# Mutational analysis of a minibinder against a BFN domain-containing protein

The target is a BFN domain-containing protein from the TACK group.

Target sequence: MGVRVKVRIKYRGASLDLVALVNTGYETDVPEILVPMSVAEKLGLLPKLPNGTIIEMYKTASGLMRVYRVGGAYVSLLIGGVEGRSIETYIVISEYTDESLISDQLTSEFGIVIEDPAKGLWRLRGESLTRSSEKQSPIQSNIEELNDFRKG

Starting binder sequence: GKEEKIRALKNKLMRLYFEKAYLDSEFAGKVRYIRKSESFSEEEKEELIEEARENYLFHIPRVLKGIEIVEKELEKLQ

The two are predicted to dock like this:
């Protein structure tokens, strides 16, 4: 359920392709991608957090969630293996999620228009072609939907 | 096994870096709050910032030493 898209995250010399959930209501001032610990580790952000990492408390349905925000990443949308425009993005690390989520600002930068979230249908702004959601990773298939993250 | 020990050390290192990030953010946040305050004179601000610095400098060495120790142990195993 929901709209999932394939993205490429670049941080320093690391590059990682993954499927992220378009999480409507993930409101931020700048583009963000919330990632699980395993993704952060693959990007070289753990165990040693970069200097300048910011701690924030995000409001969730179950309460406040501590996150670690890292600047200087770039994220691009992948469609059919073709990389789109790179968007400067904060990587937000959470200990409590098993799925990567993109913020409303990043969704807007990608030009994603949600047609039918229950059916996973979306399109690019300015195009009529309707696209289907990507499949969630088998390792992450047991993650319940996280529909509303908001910076608290 | 050796792999399990490395994983445990990496987890310990991660928690130490989380603690470092907390101490760094706490200090930076206190300084920012004090500097923006309209309730304190400039002399009071200097005193409060020095107190925050002393607290930071009291706590941070244990974390930095822990990081050093764990990083050295990881180097021996890798």
């Amino acid at each position: 359920m929901g709209v999932r898209v394939k993205v490429r995250i670049k941080y320093r010399g690391a590059s990682l392709d993954l499927v992220a959930l378009v999480n409507t209501g993930y409101e931020t001032d700048v583009p963000e991608i919330l990632v699980p610990m395993s993704v952060a580790e693959k990007l070289g952000l753990l165990p040693k957090l970069p200097n300048g990492t910011i701690i924030e408390m995000y409001k969730t349905a179950s309460g406040l969630m501590r996150v670690y925000r890292v600047g200087g990443a770039y994220v691009s949308l992948l469609i059919g293996g073709v990389e789109g425009r790179s968007i400067e993005t904060y990587i937000v690390i959470s200990e409590y999620t098993d799925e990567s989520l993109i913020s409303d600002q990043l969704t807007s930068e990608f030009g994603i228009v949600i047609e039918d979230p229950a059916k996973g249908l979306w399109r690019l702004r300015g195009e009529s072609l309707t696209r289907s959601s990507e499949k969630q990773s088998p390792i992450q298939s047991n993650i319940e939907e996280l529909n509303d993250f908001r910076k608290g | 096994g050796k792999e399990e020990k490395i994983r445990a050390l990496k987890n310990k290192l991660m928690r130490l870096y989380f603690e470092k990030a907390y101490l760094d953010s706490e200090f930076a946040g206190k300084v920012r709050y004090i500097r923006k305050s309209e309730s304190f004179s400039e002399e009071e601000k200097e005193e409060l910032i020095e107190e925050a610095r002393e607290n930071y400098l009291f706590h941070i060495p244990r974390v930095l030493k822990g990081i050093e120790i764990v990083e050295k142990e990881l180097e021996k195993l890798q």

All structures and outcomes described here are computational predictions, not measurements.

## 1. Leu13Ala and Tyr17Leu

In binder helix 1, Leu13 rests against target Pro47, and Tyr17 against target Pro47 and Lys48. If Leu13Ala and Tyr17Leu are applied, predicted binding goes down, and the starting design remains the incumbent. The candidate cannot be placed reliably on the target. Reduced cover of Pro47 is a possible cause, but the mutations cannot be separated.

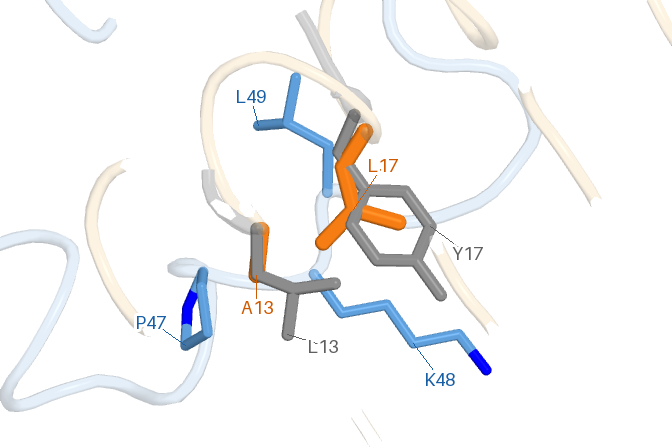
Tyr17Leu and Leu13Ala are overlaid on the earlier pose, with old side chains gray, new ones orange and target Pro47, Lys48 and Leu49 blue. Dashes in these pictures mark polar contacts in a single prediction; the description keeps to bonds found in a majority of the models.

## 2. Tyr17Ser

Tyr17Ser removes the binder ring that lies against target Pro47 and Lys48. Modelling suggests better binding, and the candidate becomes the incumbent. Ser17 still touches Lys48 and hydrogen-bonds to the target Leu49 backbone. Binder Lys10 now reaches target Pro47, binder Ser25 hydrogen-bonds to the target Ile55 backbone, and binder Glu71 forms a salt bridge with Lys48. The smaller residue may let the helices settle closer to the target.

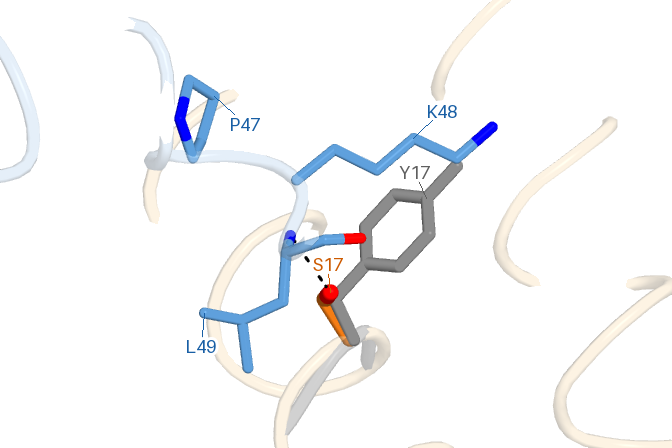
Tyr17Ser is shown near target Pro47, Lys48 and Leu49, with the old binder overlaid on the new pose.

## 3. Lys10Arg, Lys20Glu, Ile67Phe and Glu71Leu

In binder helix 1, Lys10 contacts target Pro47 and Lys20 hydrogen-bonds to target Asn51. In helix 2, Ile67 grazes target Lys48 and Glu71 pairs with its charge. When these four mutations are introduced, predicted binding declines sharply, and the incumbent stays. No dependable complex emerges. Losing the polar interactions of Lys20 and Glu71 could contribute, though neither is tested alone.

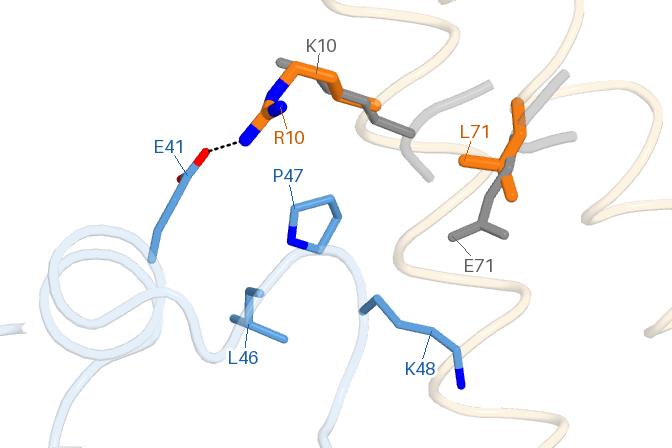
Lys10Arg and Glu71Leu appear with target Glu41, Leu46, Pro47 and Lys48.

## 4. Tyr22His and Ser25Asp

Both helix 1 residues meet Ile55 on a target strand, Tyr22 by packing and Ser25 by hydrogen-bonding to its backbone. With Tyr22His and Ser25Asp, the complex is expected to be about as stable as before, so neither is kept. His22 contacts target Ile55 and Arg66 and hydrogen-bonds to target Tyr68. Asp25 touches Ile55 without the backbone bond, and binder Ala21 loses contact with Ile55. Gains and losses may cancel.

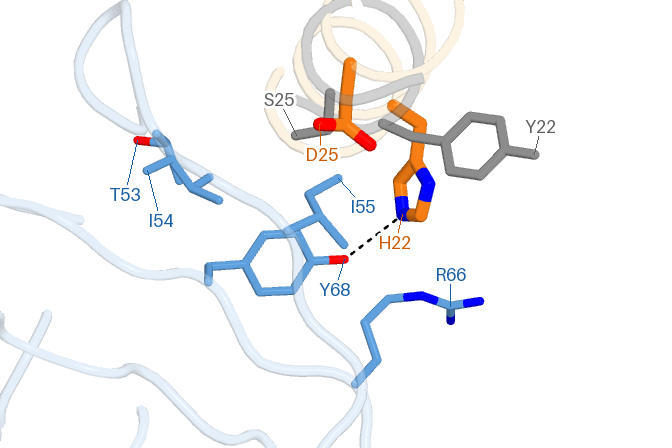
Tyr22His and Ser25Asp appear with target Thr53, Ile54, Ile55, Arg66 and Tyr68.

## 5. Lys10Tyr and Arg15Lys

In binder helix 1, Lys10 touches target Pro47, while Arg15 forms a salt bridge with target Glu95 and touches target Phe149. The double variant is predicted to bind about equally well and is not adopted. Tyr10 keeps Pro47 and adds packing and a hydrogen bond with target Glu41, perhaps offsetting the shorter Lys15, which makes no lasting contact.

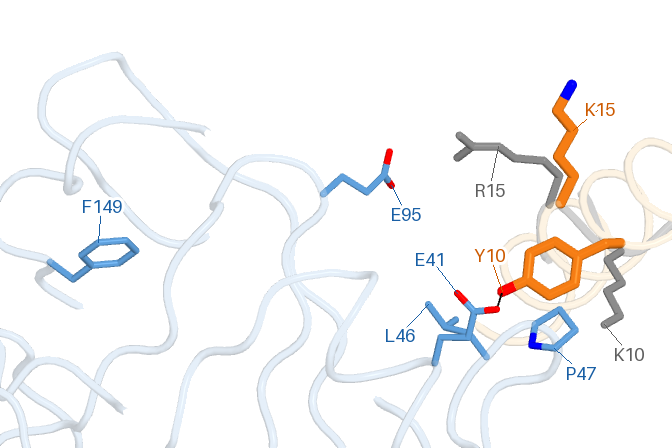
Lys10Tyr and Arg15Lys appear with target Glu41, Pro47, Glu95 and Phe149.

## 6. Ser17Trp

Binder Ser17 lies against target Lys48 and hydrogen-bonds to the target Leu49 backbone. Ser17Trp is predicted to strongly disfavor complex formation, so serine stays. The candidate has no well-defined placement. The indole probably crowds the target loop, and the serine hydroxyl is lost.

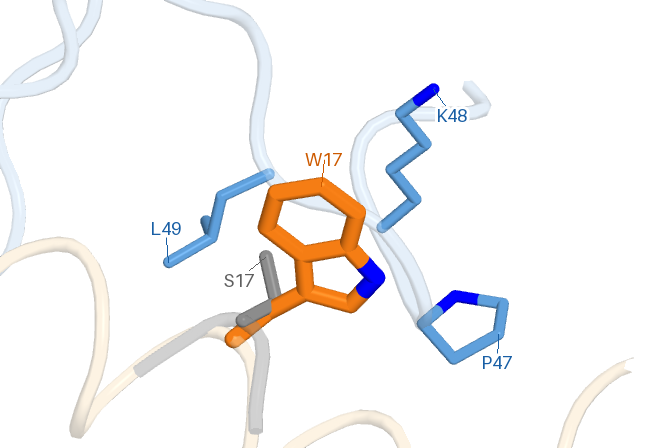
Ser17Trp appears with target Pro47, Lys48 and Leu49.

## 7. Leu13Phe, Phe18Tyr, Ala21Ile and Ser25Gln

Along binder helix 1, Leu13 touches target Pro47 and Lys48, and Phe18 contacts target Met37, Leu46, Leu49, Tyr68 and Glu95. Binder Ala21 touches target Ile55, whose backbone hydrogen-bonds with binder Ser25. If all four mutations are applied, predicted binding drops steeply, and none is retained. The new contacts cannot be assigned. Every replacement is larger, so together they may hold the helix away from the target.

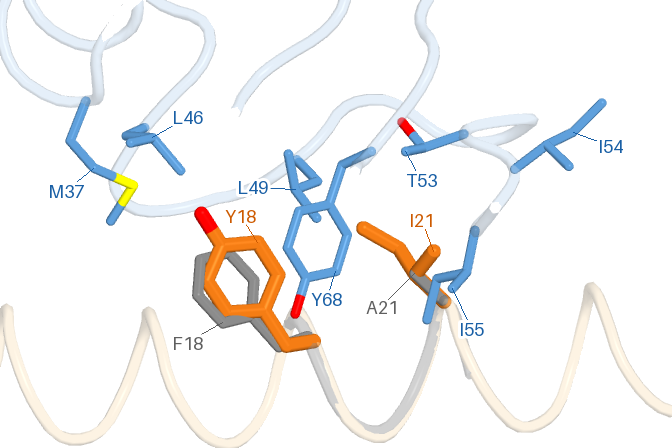
Phe18Tyr and Ala21Ile are overlaid on the earlier pose near target Met37, Leu46, Leu49, Ile55 and Tyr68.

## 8. Ala21Val and Ile67Met

Binder Ala21 contacts target Ile55 from helix 1, and Ile67 only brushes target Lys48 from helix 2. Modelling Ala21Val with Ile67Met suggests better binding, and both enter the incumbent. Val21 reaches target Leu49, Thr53 and Ile55, and Met67 lies against Lys48, although binder Ser25 loses its hydrogen bond. Valine plausibly fills a small hollow while flexible methionine follows the lysine's aliphatic stem, but their separate contributions are unknown.

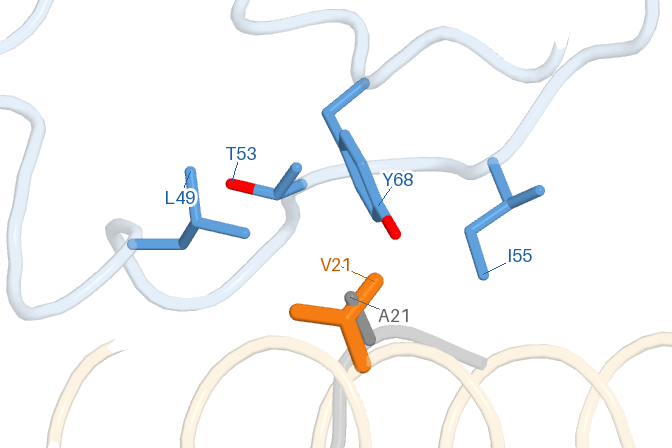
Ala21Val appears with target Leu49, Thr53, Ile55 and Tyr68.

## 9. Leu13Tyr and Glu71Gln

Binder Leu13 contacts target Pro47, and binder Glu71 forms the salt bridge with target Lys48. When Leu13Tyr and Glu71Gln are introduced, computed binding declines greatly, leaving the incumbent unchanged. The binder's position becomes uncertain. Neutral glutamine cannot form a salt bridge, and tyrosine may be too bulky beside Pro47; either could be responsible.

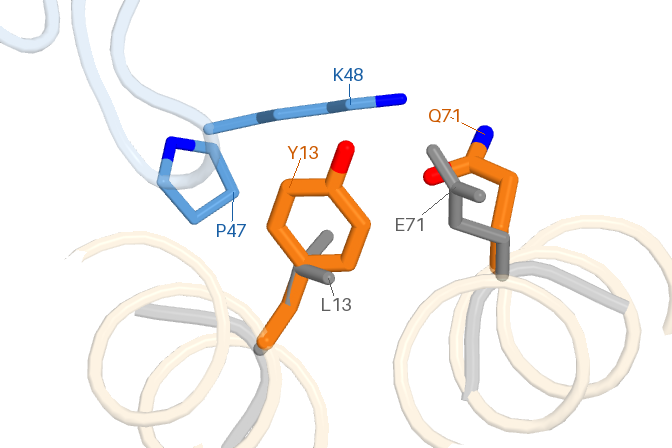
Leu13Tyr and Glu71Gln are overlaid on the earlier pose near target Pro47 and Lys48.

## 10. Phe18Lys and Tyr22Met

Binder Phe18 sits among target Met37, Leu46, Leu49 and Tyr68, and binder Tyr22 rests on target Ile55. Assuming the binder acquires Phe18Lys and Tyr22Met, the modelled complex is about as stable as before, and the incumbent stands. Lys18 keeps only Tyr68 but adds a salt bridge to target Glu95, which may compensate. Met22 retains Ile55, and binder Leu13 and Glu71 gain packing against target Lys48.

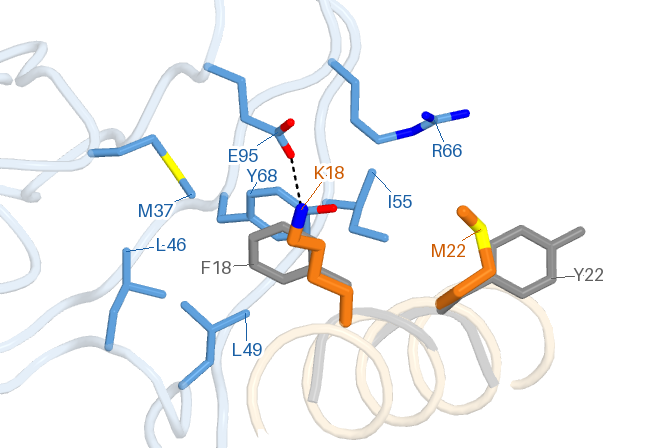
Phe18Lys and Tyr22Met appear with target Met37, Leu46, Leu49, Ile55, Tyr68 and Glu95.

## 11. Lys10Arg and Phe18Ile

Binder Lys10 touches target Pro47, and binder Phe18 covers the hydrophobic patch just described. The Lys10Arg and Phe18Ile variant is expected to bind about equally well and is set aside. Arg10 keeps Pro47 and forms a salt bridge with target Glu41, and binder Ser17 regains contact with target Lys48. Ile18 reaches only target Tyr68, so the added charge pair may balance lost packing.

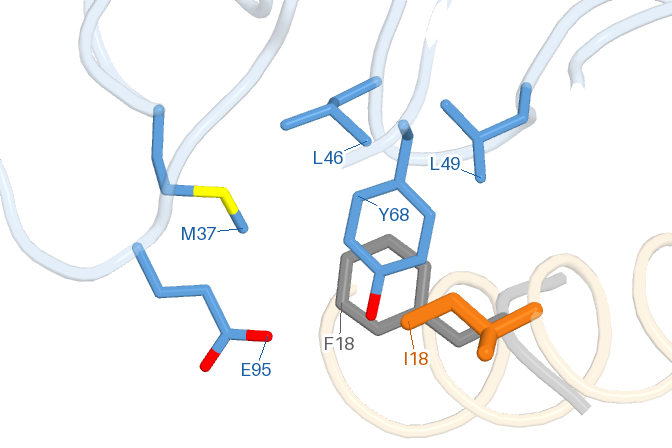
Phe18Ile appears with target Met37, Leu46, Leu49, Tyr68 and Glu95.

## 12. Ser17Trp

Ser17Trp recurs in a binder now carrying Val21 and Met67, where Ser17 still hydrogen-bonds to the target Leu49 backbone. The mutation is again predicted to strongly disfavor complex formation and is discarded. No reliable arrangement results, suggesting that the intervening changes make no room for an indole.

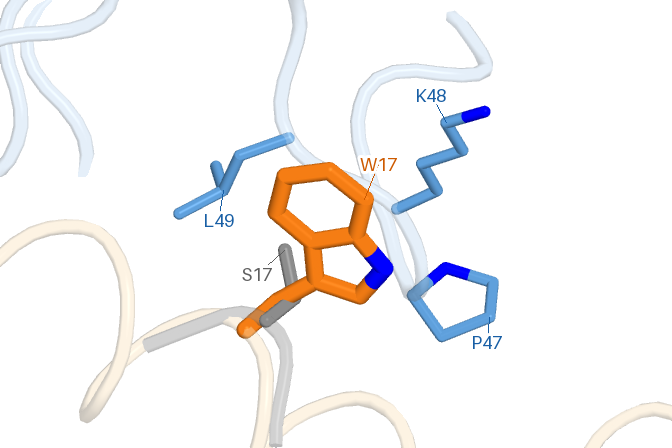
Ser17Trp is drawn beside target Pro47, Lys48 and Leu49.

## 13. Tyr22Phe, Ala28Glu, Arg32Glu and Met67Ile

Binder Tyr22 and Met67 contact target Ile55 and Lys48, respectively, while Ala28 and Arg32 in helix 1 have no persistent target partner. If these mutations are applied, predicted binding goes down, and the incumbent is kept. Phe22 retains Ile55, neither glutamate engages the target, and Ile67 only skims Lys48, although binder Leu13, Ser17 and Glu71 gain packing there. Losing methionine or adding negative charge may matter, but the contacts do not clearly explain the decline.

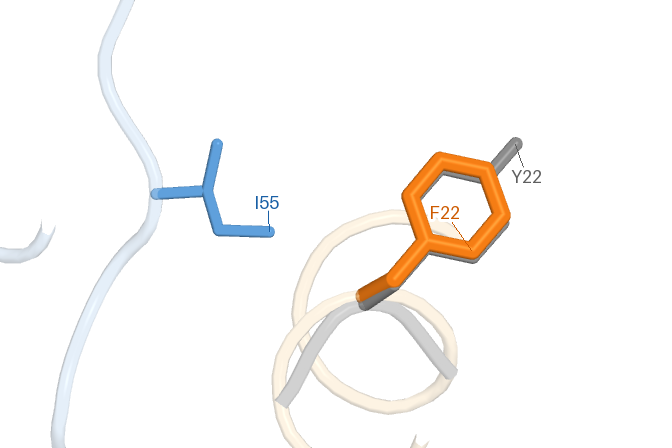
Tyr22Phe appears with target Ile55.

## 14. Ser17Tyr and Lys20Leu

Binder Ser17 hydrogen-bonds to the target Leu49 backbone, and binder Lys20 lightly contacts target Asn51. Modelling Ser17Tyr with Lys20Leu suggests much poorer binding, and neither is carried forward. No trustworthy interface forms. Tyrosine is accommodated in the starting design but may obstruct the fit adopted around serine; Lys20Leu could also contribute.

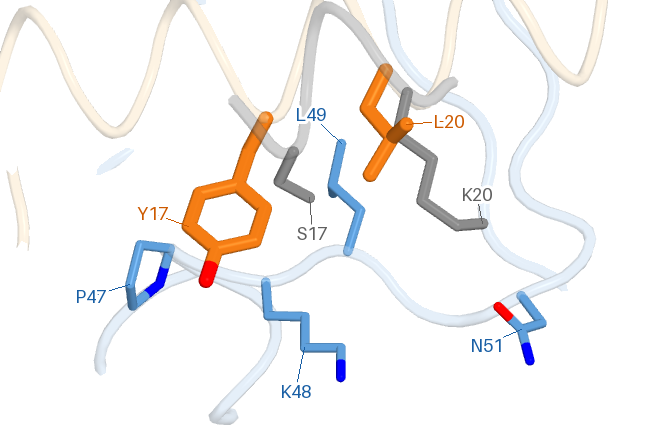
Ser17Tyr and Lys20Leu appear with target Pro47, Lys48, Leu49 and Asn51.

## 15. Ser25Thr, Phe27Leu and Ala28Leu

In binder helix 1, Ser25 makes only glancing contact with target Thr53, Ile54 and Ile55, while Phe27 and Ala28 make no consistent target contact. When the three mutations are introduced, predicted binding improves, giving a new incumbent. Thr25 restores the hydrogen bond to the Ile55 backbone, and binder Glu71 gains packing against target Lys48. Threonine's branch may orient its hydroxyl, although the leucines, which do not engage the target, could act indirectly.

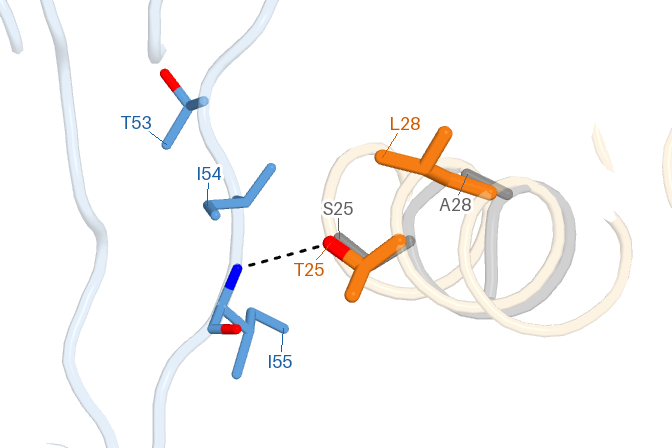
Ser25Thr and Ala28Leu appear with target Thr53, Ile54 and Ile55.

## 16. Lys10Arg, Glu38Asp, Leu57Glu and Glu68Asp

Binder Lys10 contacts target Pro47, whereas Glu38 in a binder loop and Leu57 and Glu68 in helix 2 lack stable target contacts. With all four mutations, the complex is expected to be more stable, and the candidate becomes the incumbent. Arg10 keeps Pro47 and adds the salt bridge to target Glu41, and binder Thr25 gains packing against target Ile55. The other three replacements remain unengaged, making the salt bridge a plausible but unisolated cause.

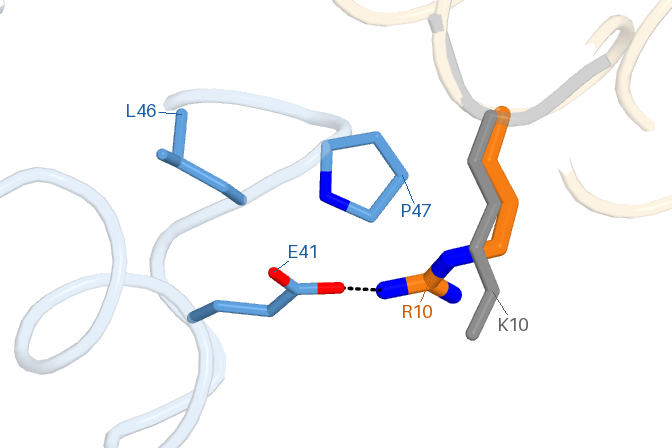
Lys10Arg appears with target Glu41, Leu46 and Pro47.

## Final design and what the predictions favor

Candidate 16 is the best overall, with a confidently modelled interface and far better predicted binding than the start. It carries Lys10Arg, Tyr17Ser, Ala21Val, Ser25Thr, Phe27Leu, Ala28Leu, Glu38Asp, Leu57Glu, Ile67Met and Glu68Asp.

Final binder sequence: GKEEKIRALRNKLMRLSFEKVYLDTELLGKVRYIRKSDSFSEEEKEELIEEARENYEFHIPRVLKGMDIVEKELEKLQ

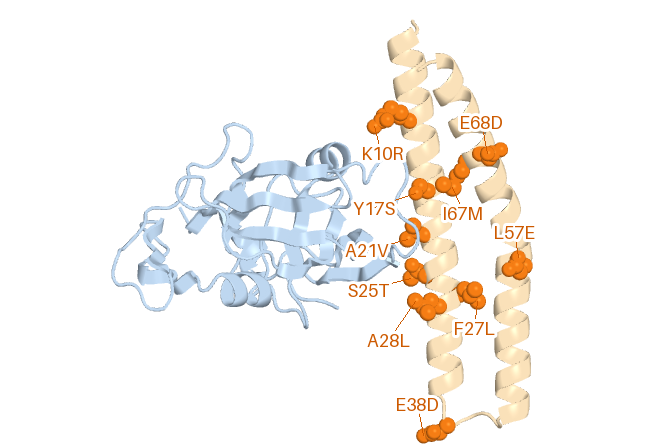
The final complex shows the target in pale blue and the binder in pale orange, with side chains that differ from the start as orange spheres.

The predictions favor a helix fitted closely along the target from Leu46 to Ile55. Binder Leu13 and Met14 supply hydrophobic cover for target Pro47, and binder Met14 and Phe18 for target Met37 and Leu46. Binder Val21 provides a compact nonpolar group between target Leu49 and Ile55, with binder Tyr22 also against Ile55. Positions 18 and 22 tolerate some substitution when other contacts are gained. Small hydroxyl residues, serine at binder 17 and threonine at 25, suit the target backbone at Leu49 and Ile55.

Around this core, the favored design pairs binder Arg10 and Arg15 with target Glu41 and Glu95, and binder Lys20 with target Asn51. From helix 2, flexible Met67 and acidic Glu71 both engage target Lys48.

The predictions argue most clearly against bulk at binder position 17. On the weaker evidence of combined mutations, they also discourage aromatic residues at 13, replacing Lys20, removing the charge of Glu71, and enlarging several target-facing residues of helix 1 at once.